The starting design was a helical minibinder of 72 residues, modelled against a bacterial antibiotic biosynthesis monooxygenase.

Target sequence: MFGLIGHITVQPGRRAELAAILLEGSDALPGCMSYVVAEDVADADGLWVTEVWTDQAAHRASLELPEVQASIARGRPLIVEFDQFHETRPLQVGSA

Starting binder: MSKIVKMLKQKMKIYGTKDPEEIYKIVEDFEKYAKENGLNGDSFSVFADFVEENYPDYYDEIMDKFYYAIFS

Predicted starting complex, target first:
């Protein structure tokens, strides 16, 4: 399994809008085992995004999908900062 | 090394790039620029502005690395 954990800062007042874009673009992606968008409790403009993929190749292939590219184009103007980025090796997907 | 440069290097390892040596030179130039001007070298927006102004031919390739990890 191939995992990613990211934290971003969103334009003030636009966090819910960006979260909706991220959730729309991640629906039913081949090889995506989990995709969680979470509001940062300590930062009103912060989002955590946690991803689990069957492998790195499945993740890279998703970037070529029109729906993913459309989500990137819609969402990128709303992002102010990329605060954290971690590649992980997930051991288990809970409740799966 | 700044947080944003560390992030970019991690993303380049995941996604690849056509010209890694040129991008490494660009990030070295950025770290010097940020230090000399008292700017926040950990800021994505400071880095993005630097690349757009000084290395516009690489802007899309460099910025796409940041977006790829969030949107998929």
């Amino acid at each position: 399994m191939f995992g990613l954990i990211g934290h971003i800062t969103v334009q003030p007042g636009r966090r819910a809008e960006l979260a909706a874009i991220l959730l729309e673009g991640s629906d039913a992606l081949p090889g995506c085992m989990s995709y969680v968008v979470a509001e940062d409790v300590a930062d009103a403009d912060g989002l955590w995004v946690t991803e689990v993929w069957t492998d790195q190749a499945a993740h890279r292939a998703s970037l070529e999908l029109p729906e993913v590219q459309a989500s990137i184009a819609r969402g990128r103007p709303l992002i102010v900062e990329f605060d954290q980025f971690h590649e992980t090796r997930p051991l288990q997907v809970g409740s799966a | 090394m700044s947080k944003i440069v560390k992030m970019l290097k991690q993303k380049m390892k995941i996604y690849g790039t056509k010209d890694p040596e040129e991008i490494y030179k660009i990030v070295e130039d950025f770290e010097k620029y940020a230090k000399e001007n008292g700017l926040n070298g950990d800021s994505f927006s400071v880095f993005a502005d630097f690349v757009e102004e000084n290395y516009p031919d690489y802007y899309d390739e460099i910025m796409d690395k940041f977006y790829y990890a969030i949107f998929s």

Every structure and every effect on binding described here was predicted by computation, not measured.

The binder's C-terminal end sat in a hydrophobic pocket, with I70 against target I8, L22, V49 and F82, and F71 among target residues including L22, I72 and I79. Along helix 1, binder M7, Q10, K11 and I14 gathered around target F85. Binder S43, F44 and S45 hydrogen-bonded to E81 on a target strand. Each design was made from, and compared with, the best sequence so far, called the parent sequence.

## Design 1: positions 66 and 69

F66H + A69V ranked far lower than the starting sequence. In helix 4, F66 had rested on target F82 and A69 on target F85. The mutant could not be placed reliably, so its contacts were unknown. Histidine may have been too polar for this aromatic patch, or branched valine too bulky.

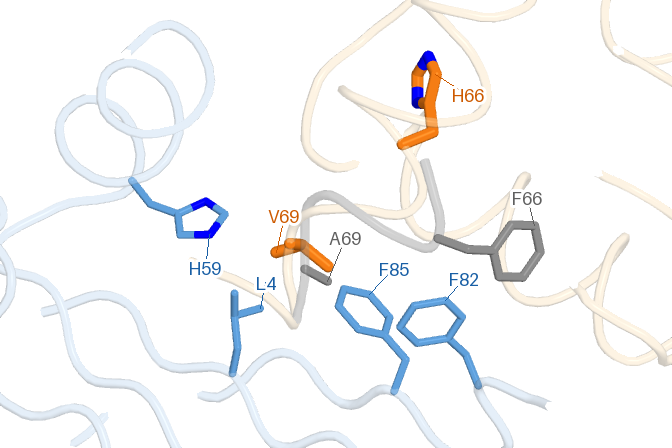
F66H + A69V near target L4, H59, F82 and F85, with old side chains gray, new ones orange and target residues blue. These views use one predicted model apiece and draw its polar contacts as dashes; the discussion ignores those that don't recur across predictions.

## Design 2: positions 69 and 70

A69S + I70V greatly improved predicted binding. In helix 4, S69 still lay against target F85, while the shorter V70 lost target V49 but kept its other pocket contacts. Binder S45 gained a hydrogen bond to the backbone of target V80. These small shifts did not clearly explain the gain or single out either mutation. Both were carried forward in the new parent sequence.

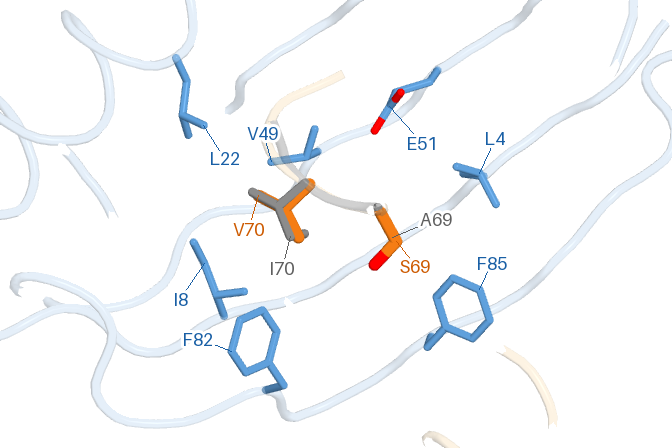
A69S + I70V among target I8, L22, V49, F82 and F85.

## Design 3: positions 15 and 71

Y15S + F71L underperformed badly in silico, and no dependable complex emerged. Y15 in helix 1 had hydrogen-bonded to target H59 and touched target L63, while F71 had occupied the pocket. Shrinking both aromatic residues probably removed too much buried surface.

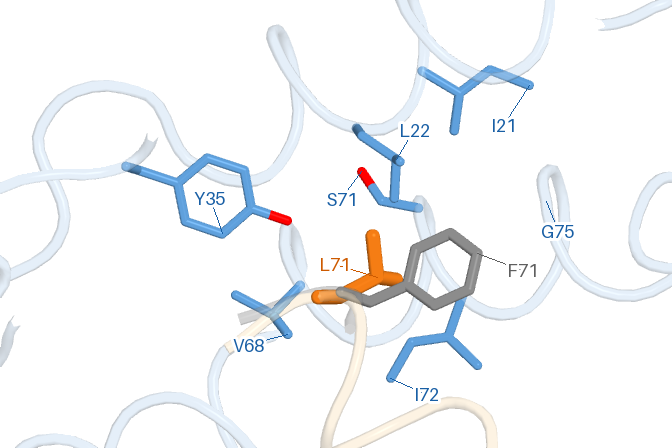
F71L beside target L22, S71, I72 and G75.

## Design 4: positions 11 and 45

The K11R + S45D design was expected to be a much weaker binder. R11 stayed on target F85, but D45, in helix 3, lost serine's hydrogen bonds to target V80 and E81 and only grazed V80. A negative charge near that glutamate was a plausible cause, although binder K3 and M7 also lost their hold on target D83.

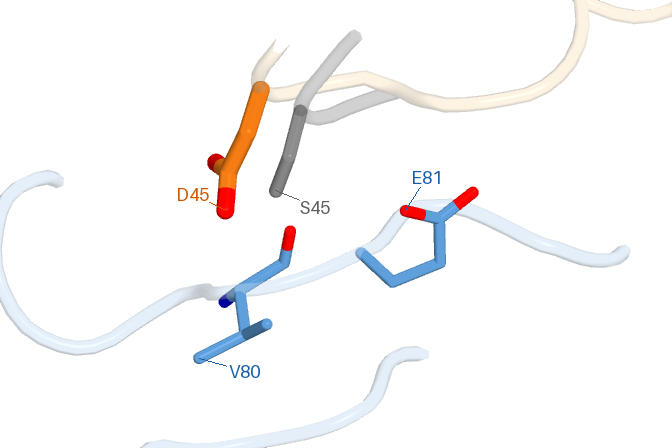
S45D next to target V80 and E81.

## Design 5: positions 7 and 43

With M7K + S43K, predicted binding was sharply reduced, and the binder's placement became uncertain. M7 had lain along the target strand from F82 to F85, and loop residue S43 had hydrogen-bonded to target E81. Lysine might seem a natural partner for glutamate, but any attraction apparently could not offset replacing a short hydrogen-bonding group and a nonpolar side chain.

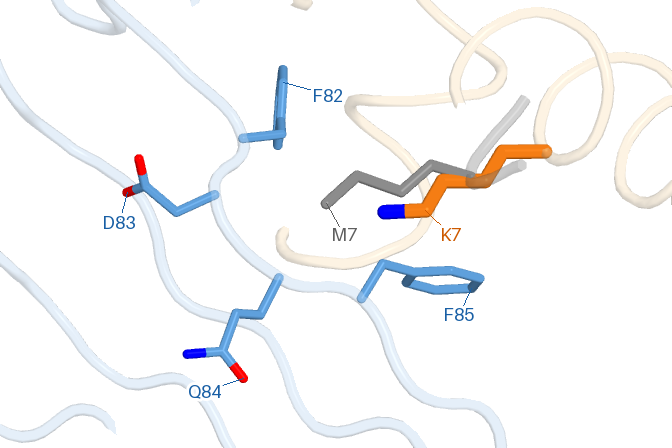
M7K along target F82, D83, Q84 and F85.

## Design 6: positions 44 and 72

F44Y + S72E ranked lower than the parent sequence. Y44 preserved the contacts with target E81 and F82. At the binder's terminus, E72 gave up hydrogen bonds to target H59 and S62, bonding instead to the backbone of target S26 and lying against L29, Y35 and W53. Those largely nonpolar neighbours may have suited a carboxylate poorly.

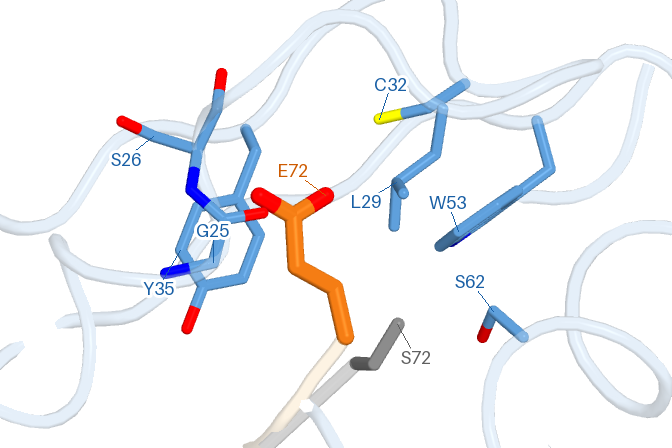
S72E amid target S26, L29, Y35, W53 and S62.

## Design 7: positions 45 and 70

S45N + V70F underperformed by a wide margin in silico. N45 kept the hydrogen bond to target V80, but both it and binder S43 lost theirs to target E81. F70 left target L22 and reached G6, H7 and V49. The ring may have been too large for the pocket, or the lost bonds may have mattered more.

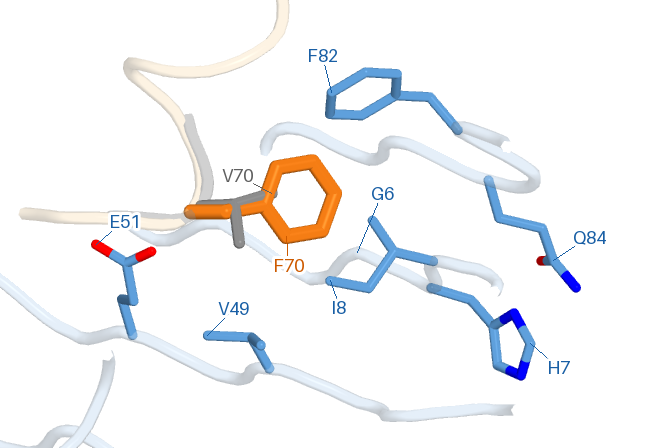
V70F facing target G6, H7, I8, V49 and F82.

## Design 8: positions 71 and 72

Predicted binding fell steeply with F71M + S72L. Unlike phenylalanine, M71 did not reach target L18, G75 or I79. L72 spread across target L29, Y35 and W53 but lost the hydrogen bond to S62, and binder Y15 lost its bond to target H59. Extra hydrophobic contact at the terminus seemingly could not compensate.

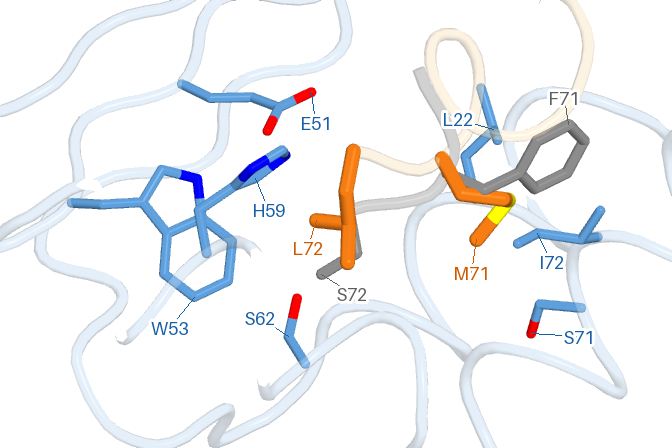
F71M + S72L near target L22, W53, H59, S62 and I72.

## Design 9: positions 45 and 67

S45D + Y67S ranked far below the parent sequence. D45 lost serine's hydrogen bonds and brought its negative charge close to target E81. In helix 4, Y67 had covered target I72, R76, I79 and F82, whereas S67 reached only I72. Repulsion and lost packing could both have contributed.

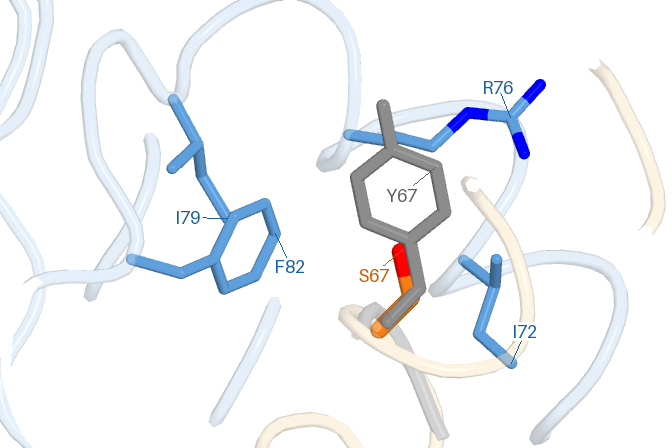
Y67S beside target I72, R76, I79 and F82.

## Design 10: positions 43 and 44

S43A + F44I was expected to give a far weaker binder, and its bound arrangement was unresolved. Alanine removed the hydroxyl from a residue that had hydrogen-bonded to target E81, and isoleucine replaced a ring that had lain on target E81 and F82. Either could have loosened the attachment to this strand.

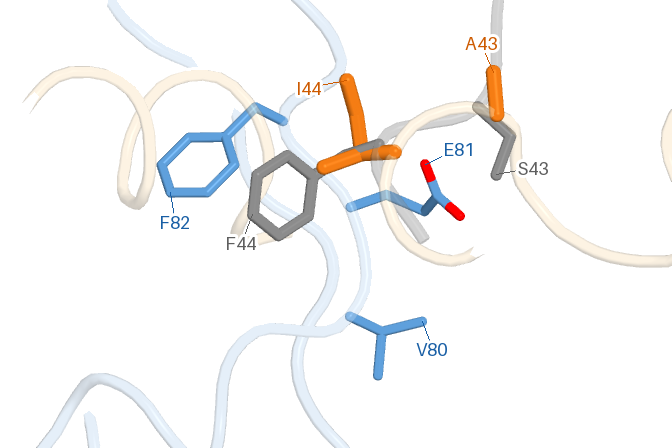
S43A + F44I laid onto the earlier design's pose, with target V80, E81 and F82.

## Design 11: positions 7 and 71

M7R + F71W strongly underperformed in silico. With no trustworthy model of the complex, only the old contacts offered clues. Arginine put a charge where methionine had met target F82 and F85, and tryptophan may have overfilled the space between target L22, I72 and G75.

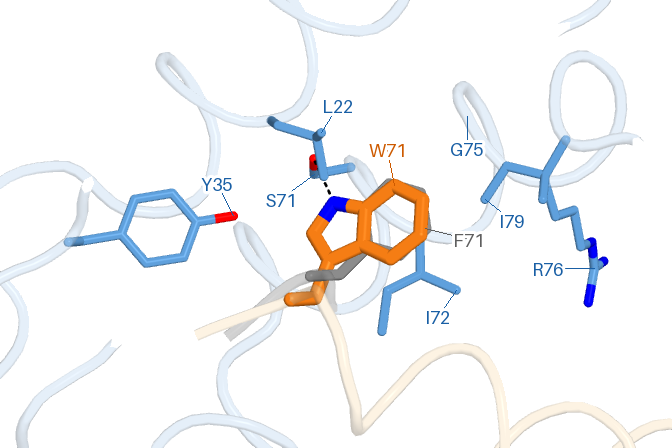
F71W among target L22, I72, G75 and I79.

## Design 12: positions 11 and 70

K11L + V70I outperformed the parent sequence in silico. L11 touched target F85 as lysine had, plausibly offering the ring a better nonpolar partner. The restored I70 regained target V49 and left L22. Elsewhere, the backbone of binder Y68 gained a hydrogen bond to target H59, while binder S45 lost its bond to target E81. The mutations' effects could not be separated, and this design, still carrying S69, became the parent sequence.

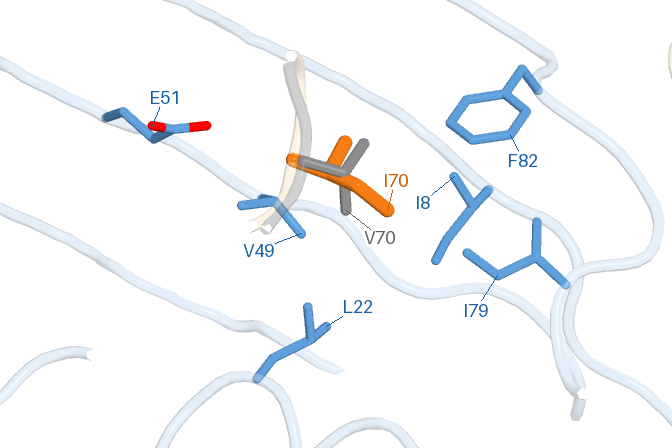
V70I surrounded by target I8, L22, V49 and F82.

## Design 13: positions 10 and 19

Q10K + D19H left predicted binding essentially unchanged. K10 leaned on target F85 as glutamine had, perhaps because both offer a stretch of methylene groups. Binder position 19, in a loop, made no lasting target contact with either side chain. Neither mutation was kept.

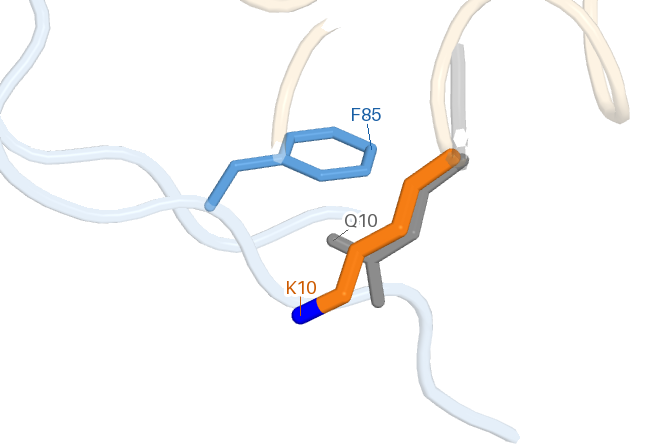
Q10K next to target F85.

## Design 14: positions 15 and 43

Y15F + S43E ranked much lower. Without the hydroxyl, F15 kept target L63 but lost both packing and hydrogen bonding with target H59. E43 no longer engaged target E81, possibly because like charges repel. Binder S45 and Y68 also lost hydrogen bonds, so polar contacts thinned at both sites.

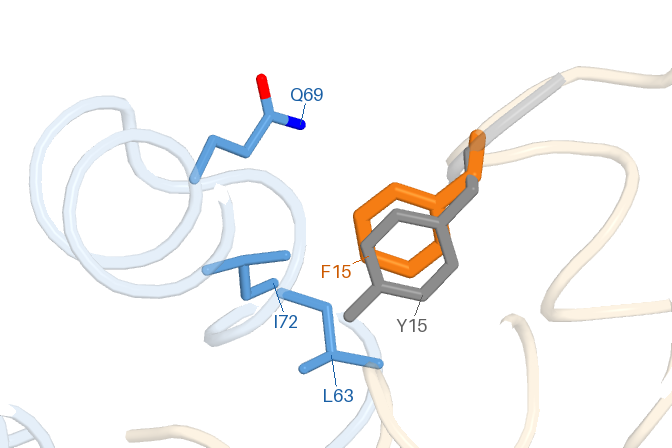
Y15F near target L63, Q69 and I72, with the old binder laid onto the new pose.

## Design 15: positions 70 and 71

I70R + F71T greatly reduced predicted binding and yielded no convincing placement. The old side chains had filled the pocket lined by target I8, L22, I79 and F82. A charged arginine and a small polar threonine were probably poor substitutes there.

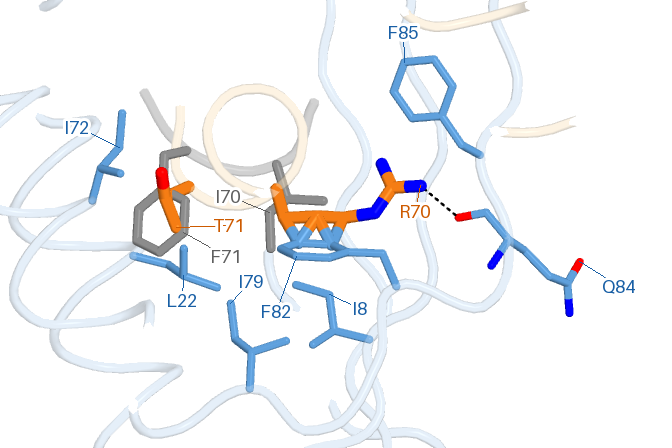
I70R + F71T near target I8, L22, I72, I79 and F82.

## Design 16: positions 11 and 46

The L11Q + V46T design was expected to bind much more weakly. Q11 still touched target F85, position 46 in helix 3 had no persistent target contact before or after, and binder S45 switched its hydrogen bond from target V80 to E81. The contacts explained little. Greater polarity beside F85, or a less stable helix 3, might have been responsible.

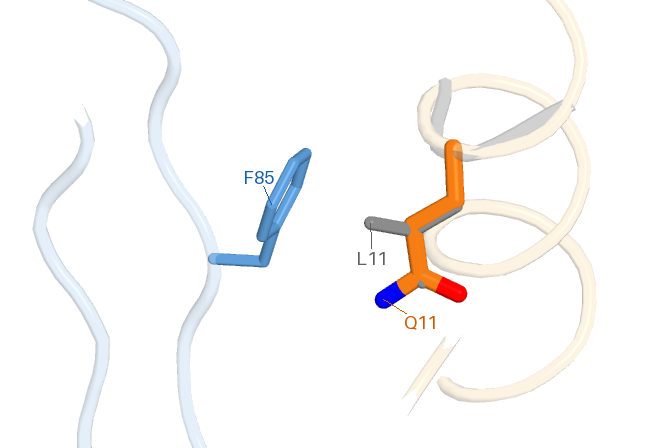
L11Q beside target F85.

## Design 17: positions 45 and 69

S45N + S69A underperformed the parent sequence in silico. N45 retained the hydrogen bond to target V80 and added packing there, while A69 met target F85 just as serine had. No lost contact accounted for the decline, which suggested a preference for serine at one or both positions.

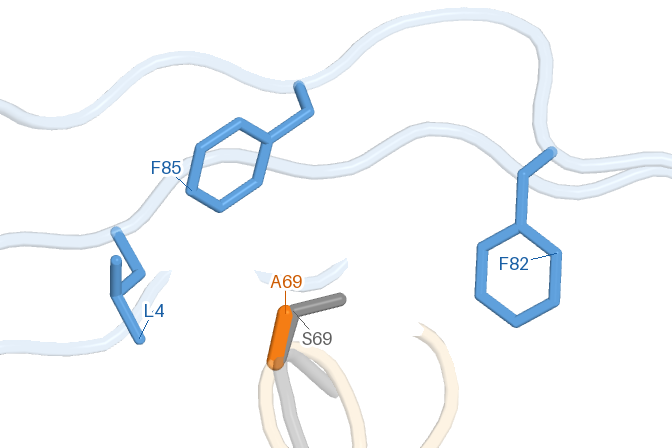
S69A near target L4, F82 and F85.

## Design 18: positions 68 and 70

Y68D + I70R ranked far lower, with no reliable binding geometry. Y68 had rested against target L63 and I72, and I70 against target I8, V49 and F82. Burying charges on these hydrophobic surfaces would mean stripping away their water, a likely reason for the drop.

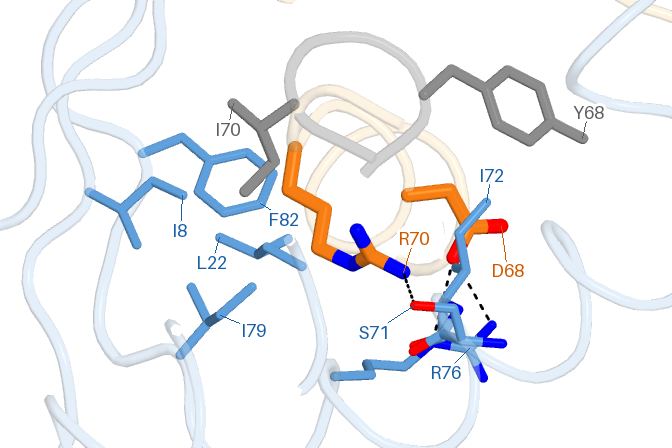
Y68D + I70R among target I8, L22, I72 and F82.

## Design 19: positions 11 and 14

Predicted binding was reduced by L11K + I14L. Both helix 1 residues still met target F85, but L14 exchanged target E87 for F2 and lost a backbone hydrogen bond to target R60. That shift, or the return of a charge beside F85, may have been the cost.

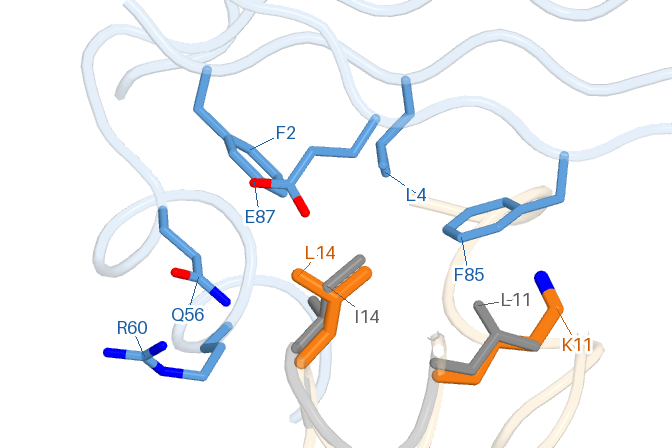
L11K + I14L near target F2, Q56, R60, F85 and E87.

## What the predictions favored

Design 12 was the best overall. It differed from the start by K11L + A69S, ranked far higher, and had a confidently predicted interface.

Final binder: MSKIVKMLKQLMKIYGTKDPEEIYKIVEDFEKYAKENGLNGDSFSVFADFVEENYPDYYDEIMDKFYYSIFS

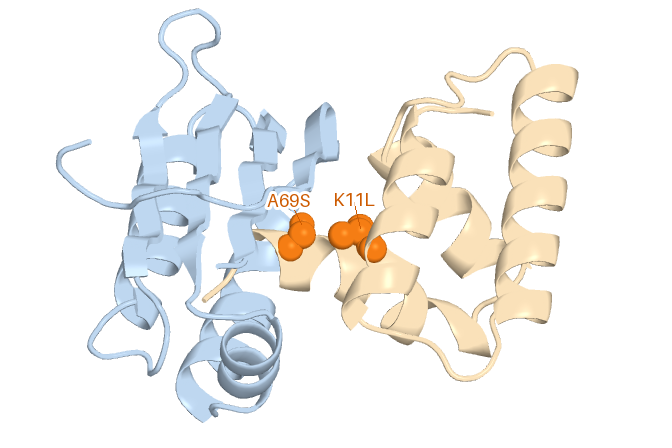
The final complex, with the target pale blue, the binder pale orange and the K11L + A69S side chains as orange spheres.

Because mutations came in pairs, preferences at single positions remained inferences. The predictions favored a hydrophobic anchor in the target's pocket: isoleucine or valine at binder position 70 and phenylalanine at 71, supported by Y67 and Y68. Around target F82 and F85 they favored nonpolar binder residues M7, L11, I14, F44 and F66, with a small serine at 69. On the polar side, they favored binder serines 43 and 45 facing target E81 and V80, and Y15 reaching target H59.

Binder positions 10 and 19 tolerated the mutations tried. The changes to avoid, by these predictions, were acidic residues near target E81, charges on the hydrophobic surfaces, smaller or bulkier replacements for the aromatic anchors, and larger side chains in place of the binder's terminal serine.